# Shaping a nanobody against a DUF6998 protein

A tyrosine on a strand near the target's C-terminus offers a binder both an aromatic ring and a hydrogen-bonding hydroxyl. The target is a DUF6998 domain-containing protein from Bacillaceae, and the binder is a nanobody. Every structure and binding effect here is computed rather than measured.

Target sequence: MYETTNNSFGESDDLRAIRKFSNSIADLKKRSIIKTKNIVGDIGESLAIRHYNKDSQLPNLENMPIGTKYFDAKSEDGNRYTIKTITGKTTGVFNGLNAPNSKIPEEKKFDYVIIVVLDPNDFSPQVIYEISWDNFLVHKRWNRSKNTWSLSLTKRLKEDAEIRYGLSI

Starting nanobody: QLQLVESGGGLVQAGGSMRLSCAASRNFQHLEVGWHRQAPGKQRELVAKIYRERTDYADSVKGRFTISRDNTKNTVYLQMNSLKVEDTAVYYCAAYFSLPDEYYWGQGTQVTVSS

Backbone model:
Amino acid sequence: MYETTNNSFGESDDLRAIRKFSNSIADLKKRSIIKTKNIVGDIGESLAIRHYNKDSQLPNLENMPIGTKYFDAKSEDGNRYTIKTITGKTTGVFNGLNAPNSKIPEEKKFDYVIIVVLDPNDFSPQVIYEISWDNFLVHKRWNRSKNTWSLSLTKRLKEDAEIRYGLSI
Amino acid sequence: QLQLVESGGGLVQAGGSMRLSCAASRNFQHLEVGWHRQAPGKQRELVAKIYRERTDYADSVKGRFTISRDNTKNTVYLQMNSLKVEDTAVYYCAAYFSLPDEYYWGQGTQVTVSS
């Protein structure tokens, strides 16, 4: 006959930590900060828009409706912003752009890229970069395995970017 | 982490001048940086701030104090002219981070204006 009870120590702390996370997610959903299953992307988008709207020397940004293609926010003067959140060095996908070596002229999908860099350990905001469309075209890189465009946070890209928040990394 | 170190304080006669320096451990040229002061028994108050190309001053120091920035030295300055006894305070340098809406403070430097 076997009896085993040996799970009160580390498991209890893990469950409390998971519960705290769950409560925070529920609160962020109530506040309409988390809106999709891309939690990190939703947080970064919210932080960027909040910062622009709080800073009197930056344009106010209006969030686009869920499902809007190619850009996430629009300024009061009509500029379109796509917002990418990273914890590493490389952004997610930029959709709707021509394949490499296309002879079709590139159709402008947004006026600026905002890159929100979060700490990989606690997702605290470290820096926000802004990159013009023209500099996006210079720096975009083709990912052959995914057949997509992205940006990598290289020294050269950072030199062409505007720092809108925080300290450059 | 960003660290701020103030220097240049001390004793000065009324009507005199003094320059405070705030040296940063990292390039902070893209941050709003301000000088605040706290006289004995009073609340800490903003004196001057600089953000990008714009400066702002408390009414009590306009025309007498000038904030400036030297990005090659990661330093912000407060030039204080026509000093008055009421300018006596501990002067603090602060950098503002809107996310999480916090200030990072230096240790402060004492300015004493004697009559």

Numbering runs sequentially along each chain, without an antibody scheme. Residues belong to the nanobody unless marked as the target's. Each design is built on, and compared with, the best so far, called the working design.

## 1. L31W + P100G

Is L31W + P100G predicted to bind better than the starting design, worse, or the same? Far worse.

L31 in CDR1 rests against target G166 and L167, while P100 in CDR3 grazes target Y165. The variant has no reliable pose. Tryptophan may be too bulky, or glycine may loosen the loop.

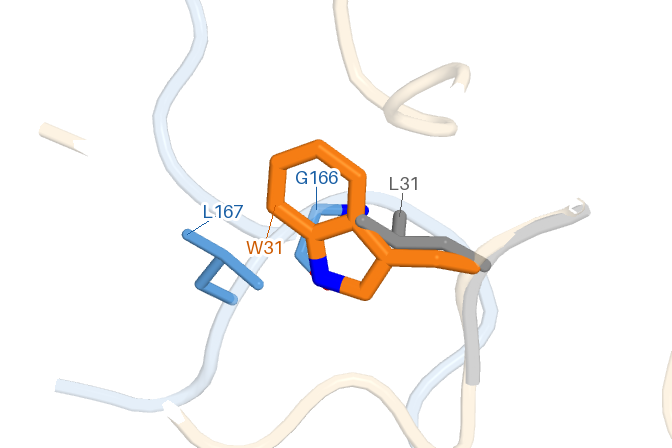
L31W overlaid on the earlier pose beside target G166 and L167, with the old side chain gray, the new one orange and target residues blue. Only one of the repeated predictions is pictured each time, with dashes for its possible hydrogen bonds; the text follows the consensus of the predictions, so the two can differ.

## 2. Y96W + D101S

What is expected of Y96W + D101S? Binding is likely impaired.

Both CDR3 residues engage target K54, Y96 by a hydrogen bond and D101 by a salt bridge. The variant cannot be placed with confidence, but removing the tyrosine hydroxyl and the negative charge plausibly leaves that lysine poorly partnered.

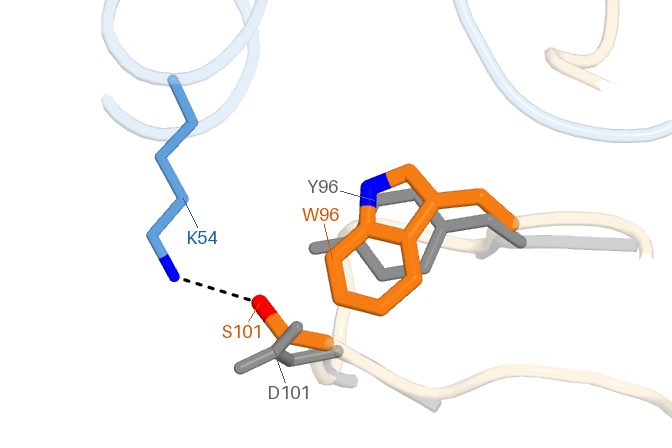
Y96W + D101S beside target K54.

## 3. R52E + L99F

Would R52E + L99F help or hurt the modelled interaction? Hurt, badly.

R52 in CDR2 hydrogen-bonds to the backbone of target I163, and L99 nestles among target L47, H51, P125 and Y165. No dependable pose emerges. Glutamate could relieve repulsion from target R164, but a lost hydrogen bond or a crowded phenylalanine may outweigh that.

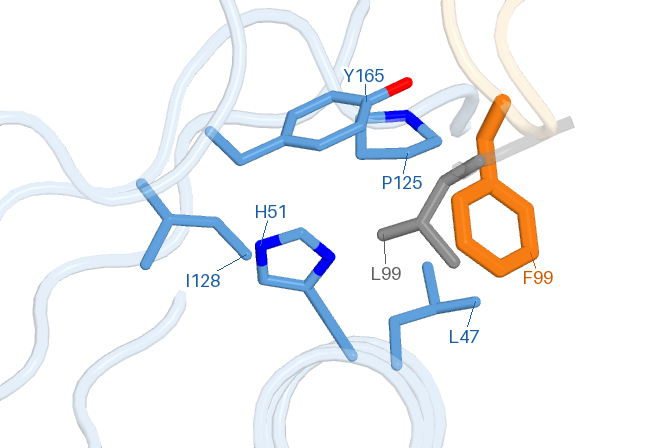
L99F among target L47, H51, P125, I128 and Y165.

## 4. Y51W

Is predicted binding stronger or weaker with Y51W? Weaker.

Y51 in CDR2 lies against target D55 and Q57 and hydrogen-bonds to the aspartate. Losing its hydroxyl may matter in this setting, though the new pose is too uncertain to tell.

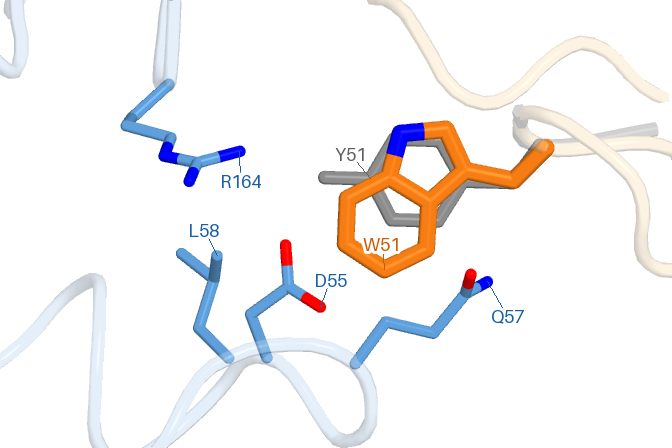
Y51W near target D55, Q57, L58 and R164.

## 5. P100S

Does P100S make computed binding better, worse, or the same? Better, and it becomes the working design.

Where proline only brushes target Y165, serine sits against target P125. H30 gains contacts with target I163 and Y165, and R52 forms a salt bridge with target D55. Y96 and S98 lose hydrogen bonds, and Y51 leaves target Q57. Freeing the backbone from proline's ring probably lets the interface resettle.

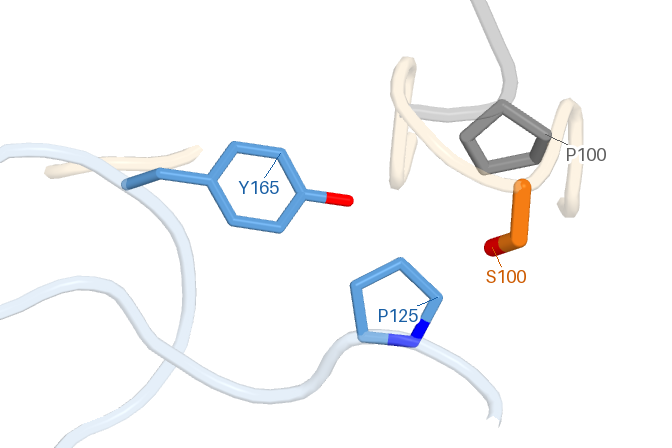
P100S beside target P125 and Y165.

## 6. H30T

How is H30T expected to compare with the working design? Likely comparable, so it is not kept.

Threonine trades histidine's hydrogen bond to the backbone of target I163 for one to that of target G166, and also touches target R164. Meanwhile L2 and L31 lose contact with target L167, so gains and losses may cancel.

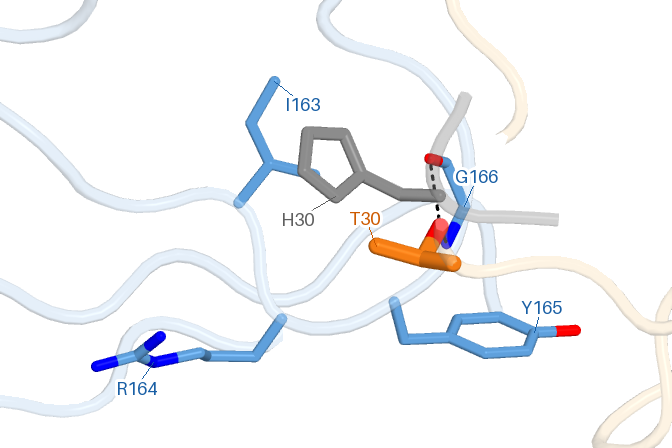
H30T along target I163, R164, Y165 and G166.

## 7. H30T + Y51W

Would H30T + Y51W help or hurt predicted binding? Help, and both substitutions join P100S in the working design.

The nanobody shifts. T30 again bonds to the backbone of target G166, while W51 gives up tyrosine's hydrogen bond and spreads across target F9, K54 and D55. R52 and E53 gain hydrogen bonds to target Q57 and S56, respectively. Neither substitution helps alone, although design 4 also lacks P100S, so the larger ring's value seems to depend on its surroundings.

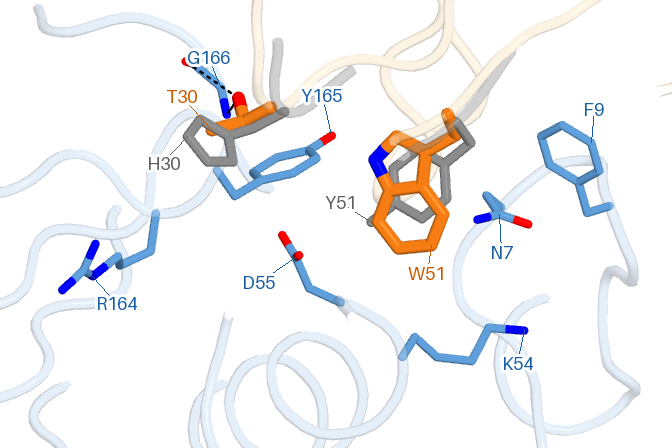
H30T + Y51W, with the old binder overlaid on the new pose, near target F9, K54, D55, R164, Y165 and G166.

## 8. W51F + S98L

Which word fits the modelled binding of W51F + S98L, stronger or weaker? Weaker, by a wide margin.

In an altered pose, the smaller F51 keeps target D55 but loses target F9 and K54. In CDR3, L98 retains the backbone hydrogen bond to target Y165 but not the one to target R19. Either substitution could be responsible.

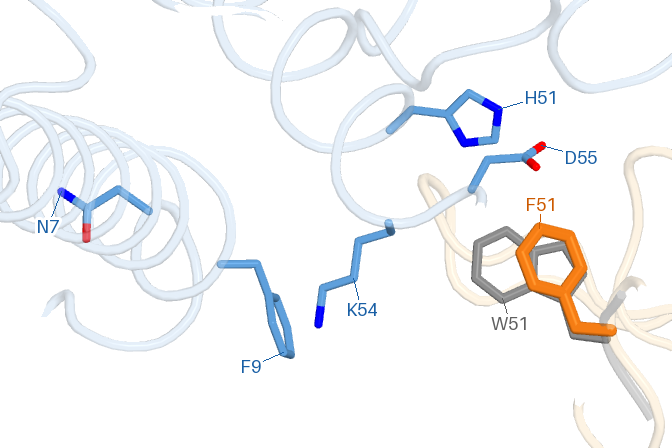
W51F near target F9, K54 and D55.

## 9. K49H + S98H

Is K49H + S98H predicted to be better, worse, or the same? Worse.

Position 49 in CDR2 loses its contact with target F9. H98 reaches target H51, K54 and Y165, but serine's backbone hydrogen bonds disappear as the pose moves. The new contacts apparently fail to compensate.

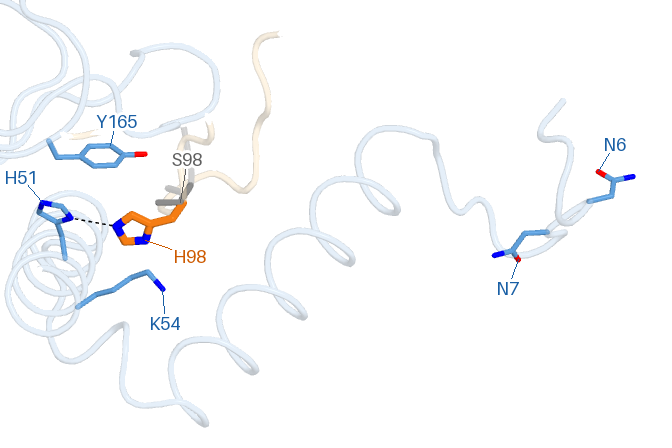
S98H near target H51, K54 and Y165.

## 10. W51Y + S98P

What outcome is expected for W51Y + S98P? Binding likely suffers.

The binder repositions, and tyrosine recovers the hydrogen bond to target D55 while giving up target F9 and K54. Proline touches target Y165 without serine's backbone hydrogen bonds. The smaller ring, the constrained backbone or both may be costly.

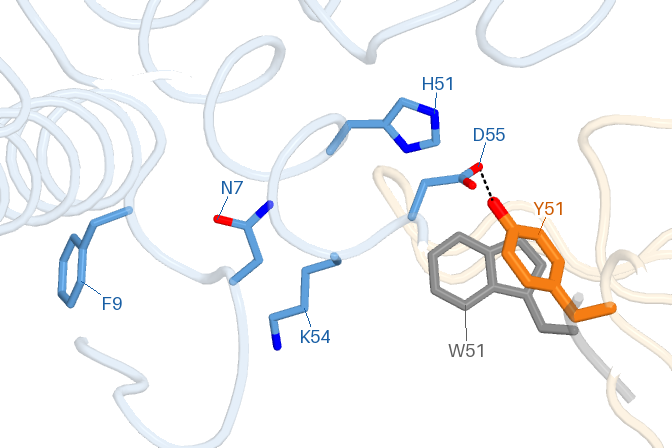
W51Y near target F9, K54 and D55.

## 11. F28W + E102R

Would F28W + E102R help or hurt the computed interaction? Help, and both are carried forward.

E102 in CDR3 holds a negative charge near target D122, and arginine turns that repulsion into a salt bridge. In CDR1, F28 has no stable contact and W28 only skims target L167. Charge reversal is the likelier explanation, although no design isolates it.

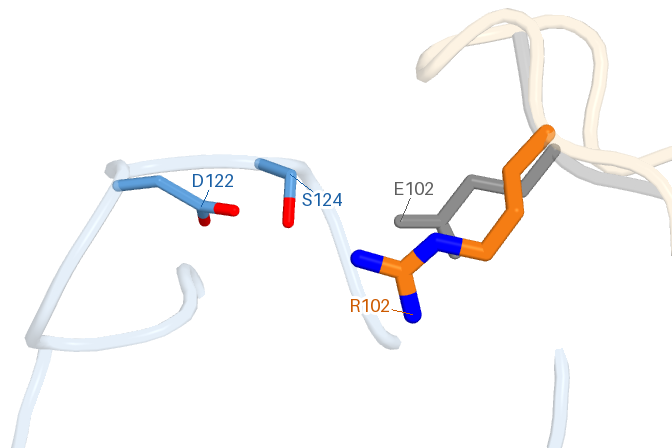
E102R beside target D122 and S124.

## 12. R52Q + F97Y

Is R52Q + F97Y predicted to bind more strongly or more weakly? Much more weakly.

Neutral glutamine reduces the salt bridge with target D55 to a hydrogen bond and drops the bond to target Q57. F97 in CDR3 covers target Y165, G166 and L167, whereas the more polar tyrosine keeps only the first. Both losses may contribute.

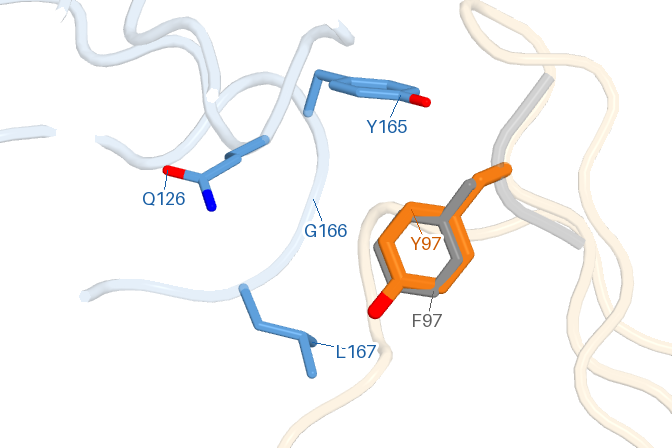
F97Y near target Q126, Y165, G166 and L167.

## 13. R26K + L99I

Does R26K + L99I leave modelled binding better, worse, or the same? Worse.

Lysine in CDR1 still leans on target L167 but lacks arginine's hydrogen bond to the backbone of target S168. Isoleucine keeps leucine's contacts and adds target L47. This points tentatively to R26K, though isoleucine's different branching could also matter.

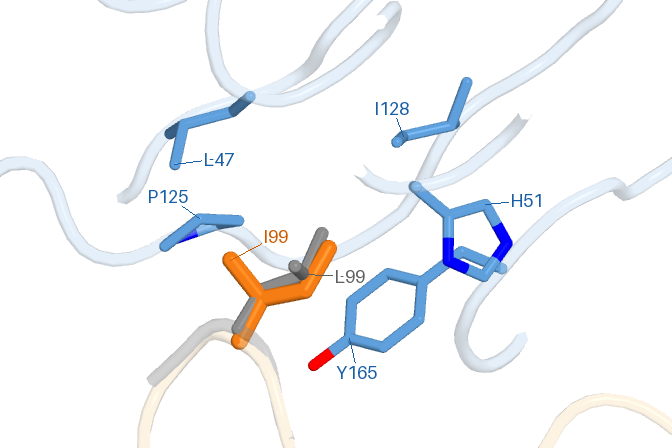
L99I among target L47, H51, P125, I128 and Y165.

## 14. N27Y + R52Q

How is N27Y + R52Q expected to fare? Binding is likely much impaired.

Position 27 in CDR1 stays at the fringe, near target L167, with either side chain. Q52 again forfeits the salt bridge to target D55 and the hydrogen bond to target Q57, adding to the suspicion that arginine matters here.

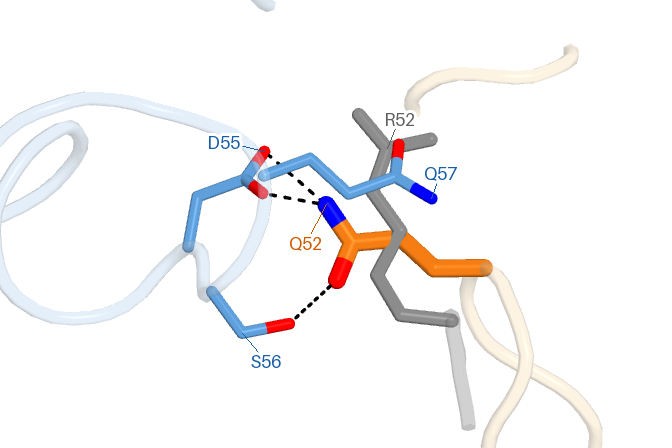
R52Q beside target D55, S56 and Q57.

## 15. R26H + R52M

Would R26H + R52M help or hurt predicted binding? Hurt, severely.

Histidine stays against target L167, and methionine lies on target D55 and Q57, but the arginines' hydrogen bonds and salt bridge are gone. Packing alone seems a poor replacement for these polar links.

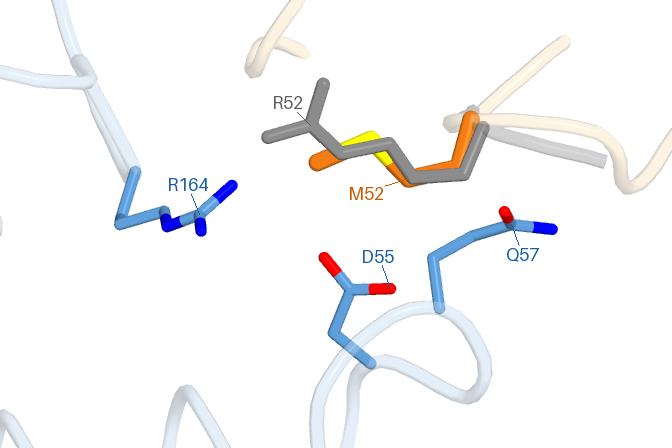
R52M, with the old binder overlaid on the new pose, near target D55, Q57 and R164.

## 16. T30G + W51Y

Is computed binding stronger or weaker with T30G + W51Y? Far weaker.

Glycine bonds backbone to backbone with target G166 but has no side chain to lay on target R164 and Y165. Tyrosine bonds to target D55 yet loses target K54. The pose shifts, and R52, E53 and R54 lose their hydrogen bonds to target Q57, S56 and K54, suggesting that the lost packing helps position CDR2.

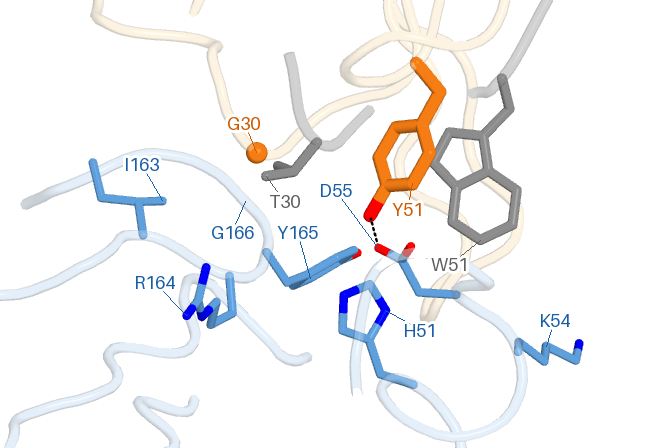
T30G + W51Y near target K54, D55, R164, Y165 and G166.

## What this target wants

The best overall is design 11, carrying F28W + H30T + Y51W + P100S + E102R. It is predicted to bind far better than the start, and its interface is modelled with confidence.

Final sequence: QLQLVESGGGLVQAGGSMRLSCAASRNWQTLEVGWHRQAPGKQRELVAKIWRERTDYADSVKGRFTISRDNTKNTVYLQMNSLKVEDTAVYYCAAYFSLSDRYYWGQGTQVTVSS

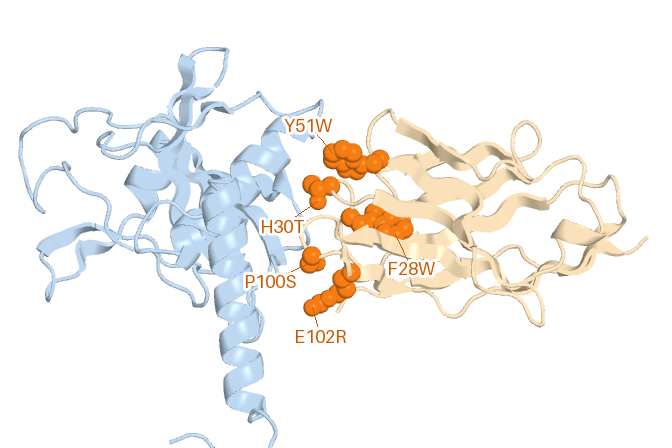
The final complex, with the target pale blue, the binder pale orange and side chains that differ from the start as orange spheres.

The predictions favor a hydrophobic center, with F97 and L99 around target Y165, followed by serine rather than proline at 100. They favor a small hydrogen-bonding threonine at 30 together with a broad tryptophan at 51, which help as a pair.

Around that center they favor arginines: R52 facing target D55, R102 facing target D122, and R26 reaching the backbone of target S168. Support for these, as for F97 and L99, comes from contacts and paired substitutions, so individual contributions remain inferred.

The predictions argue against removing the positive charge at 52, placing an acid beside target D122, shrinking W51 once it is paired with T30, or disturbing the backbone hydrogen bonds of S98. Even conservative substitutions at 26, 97 and 99 appear only in designs predicted to bind more weakly.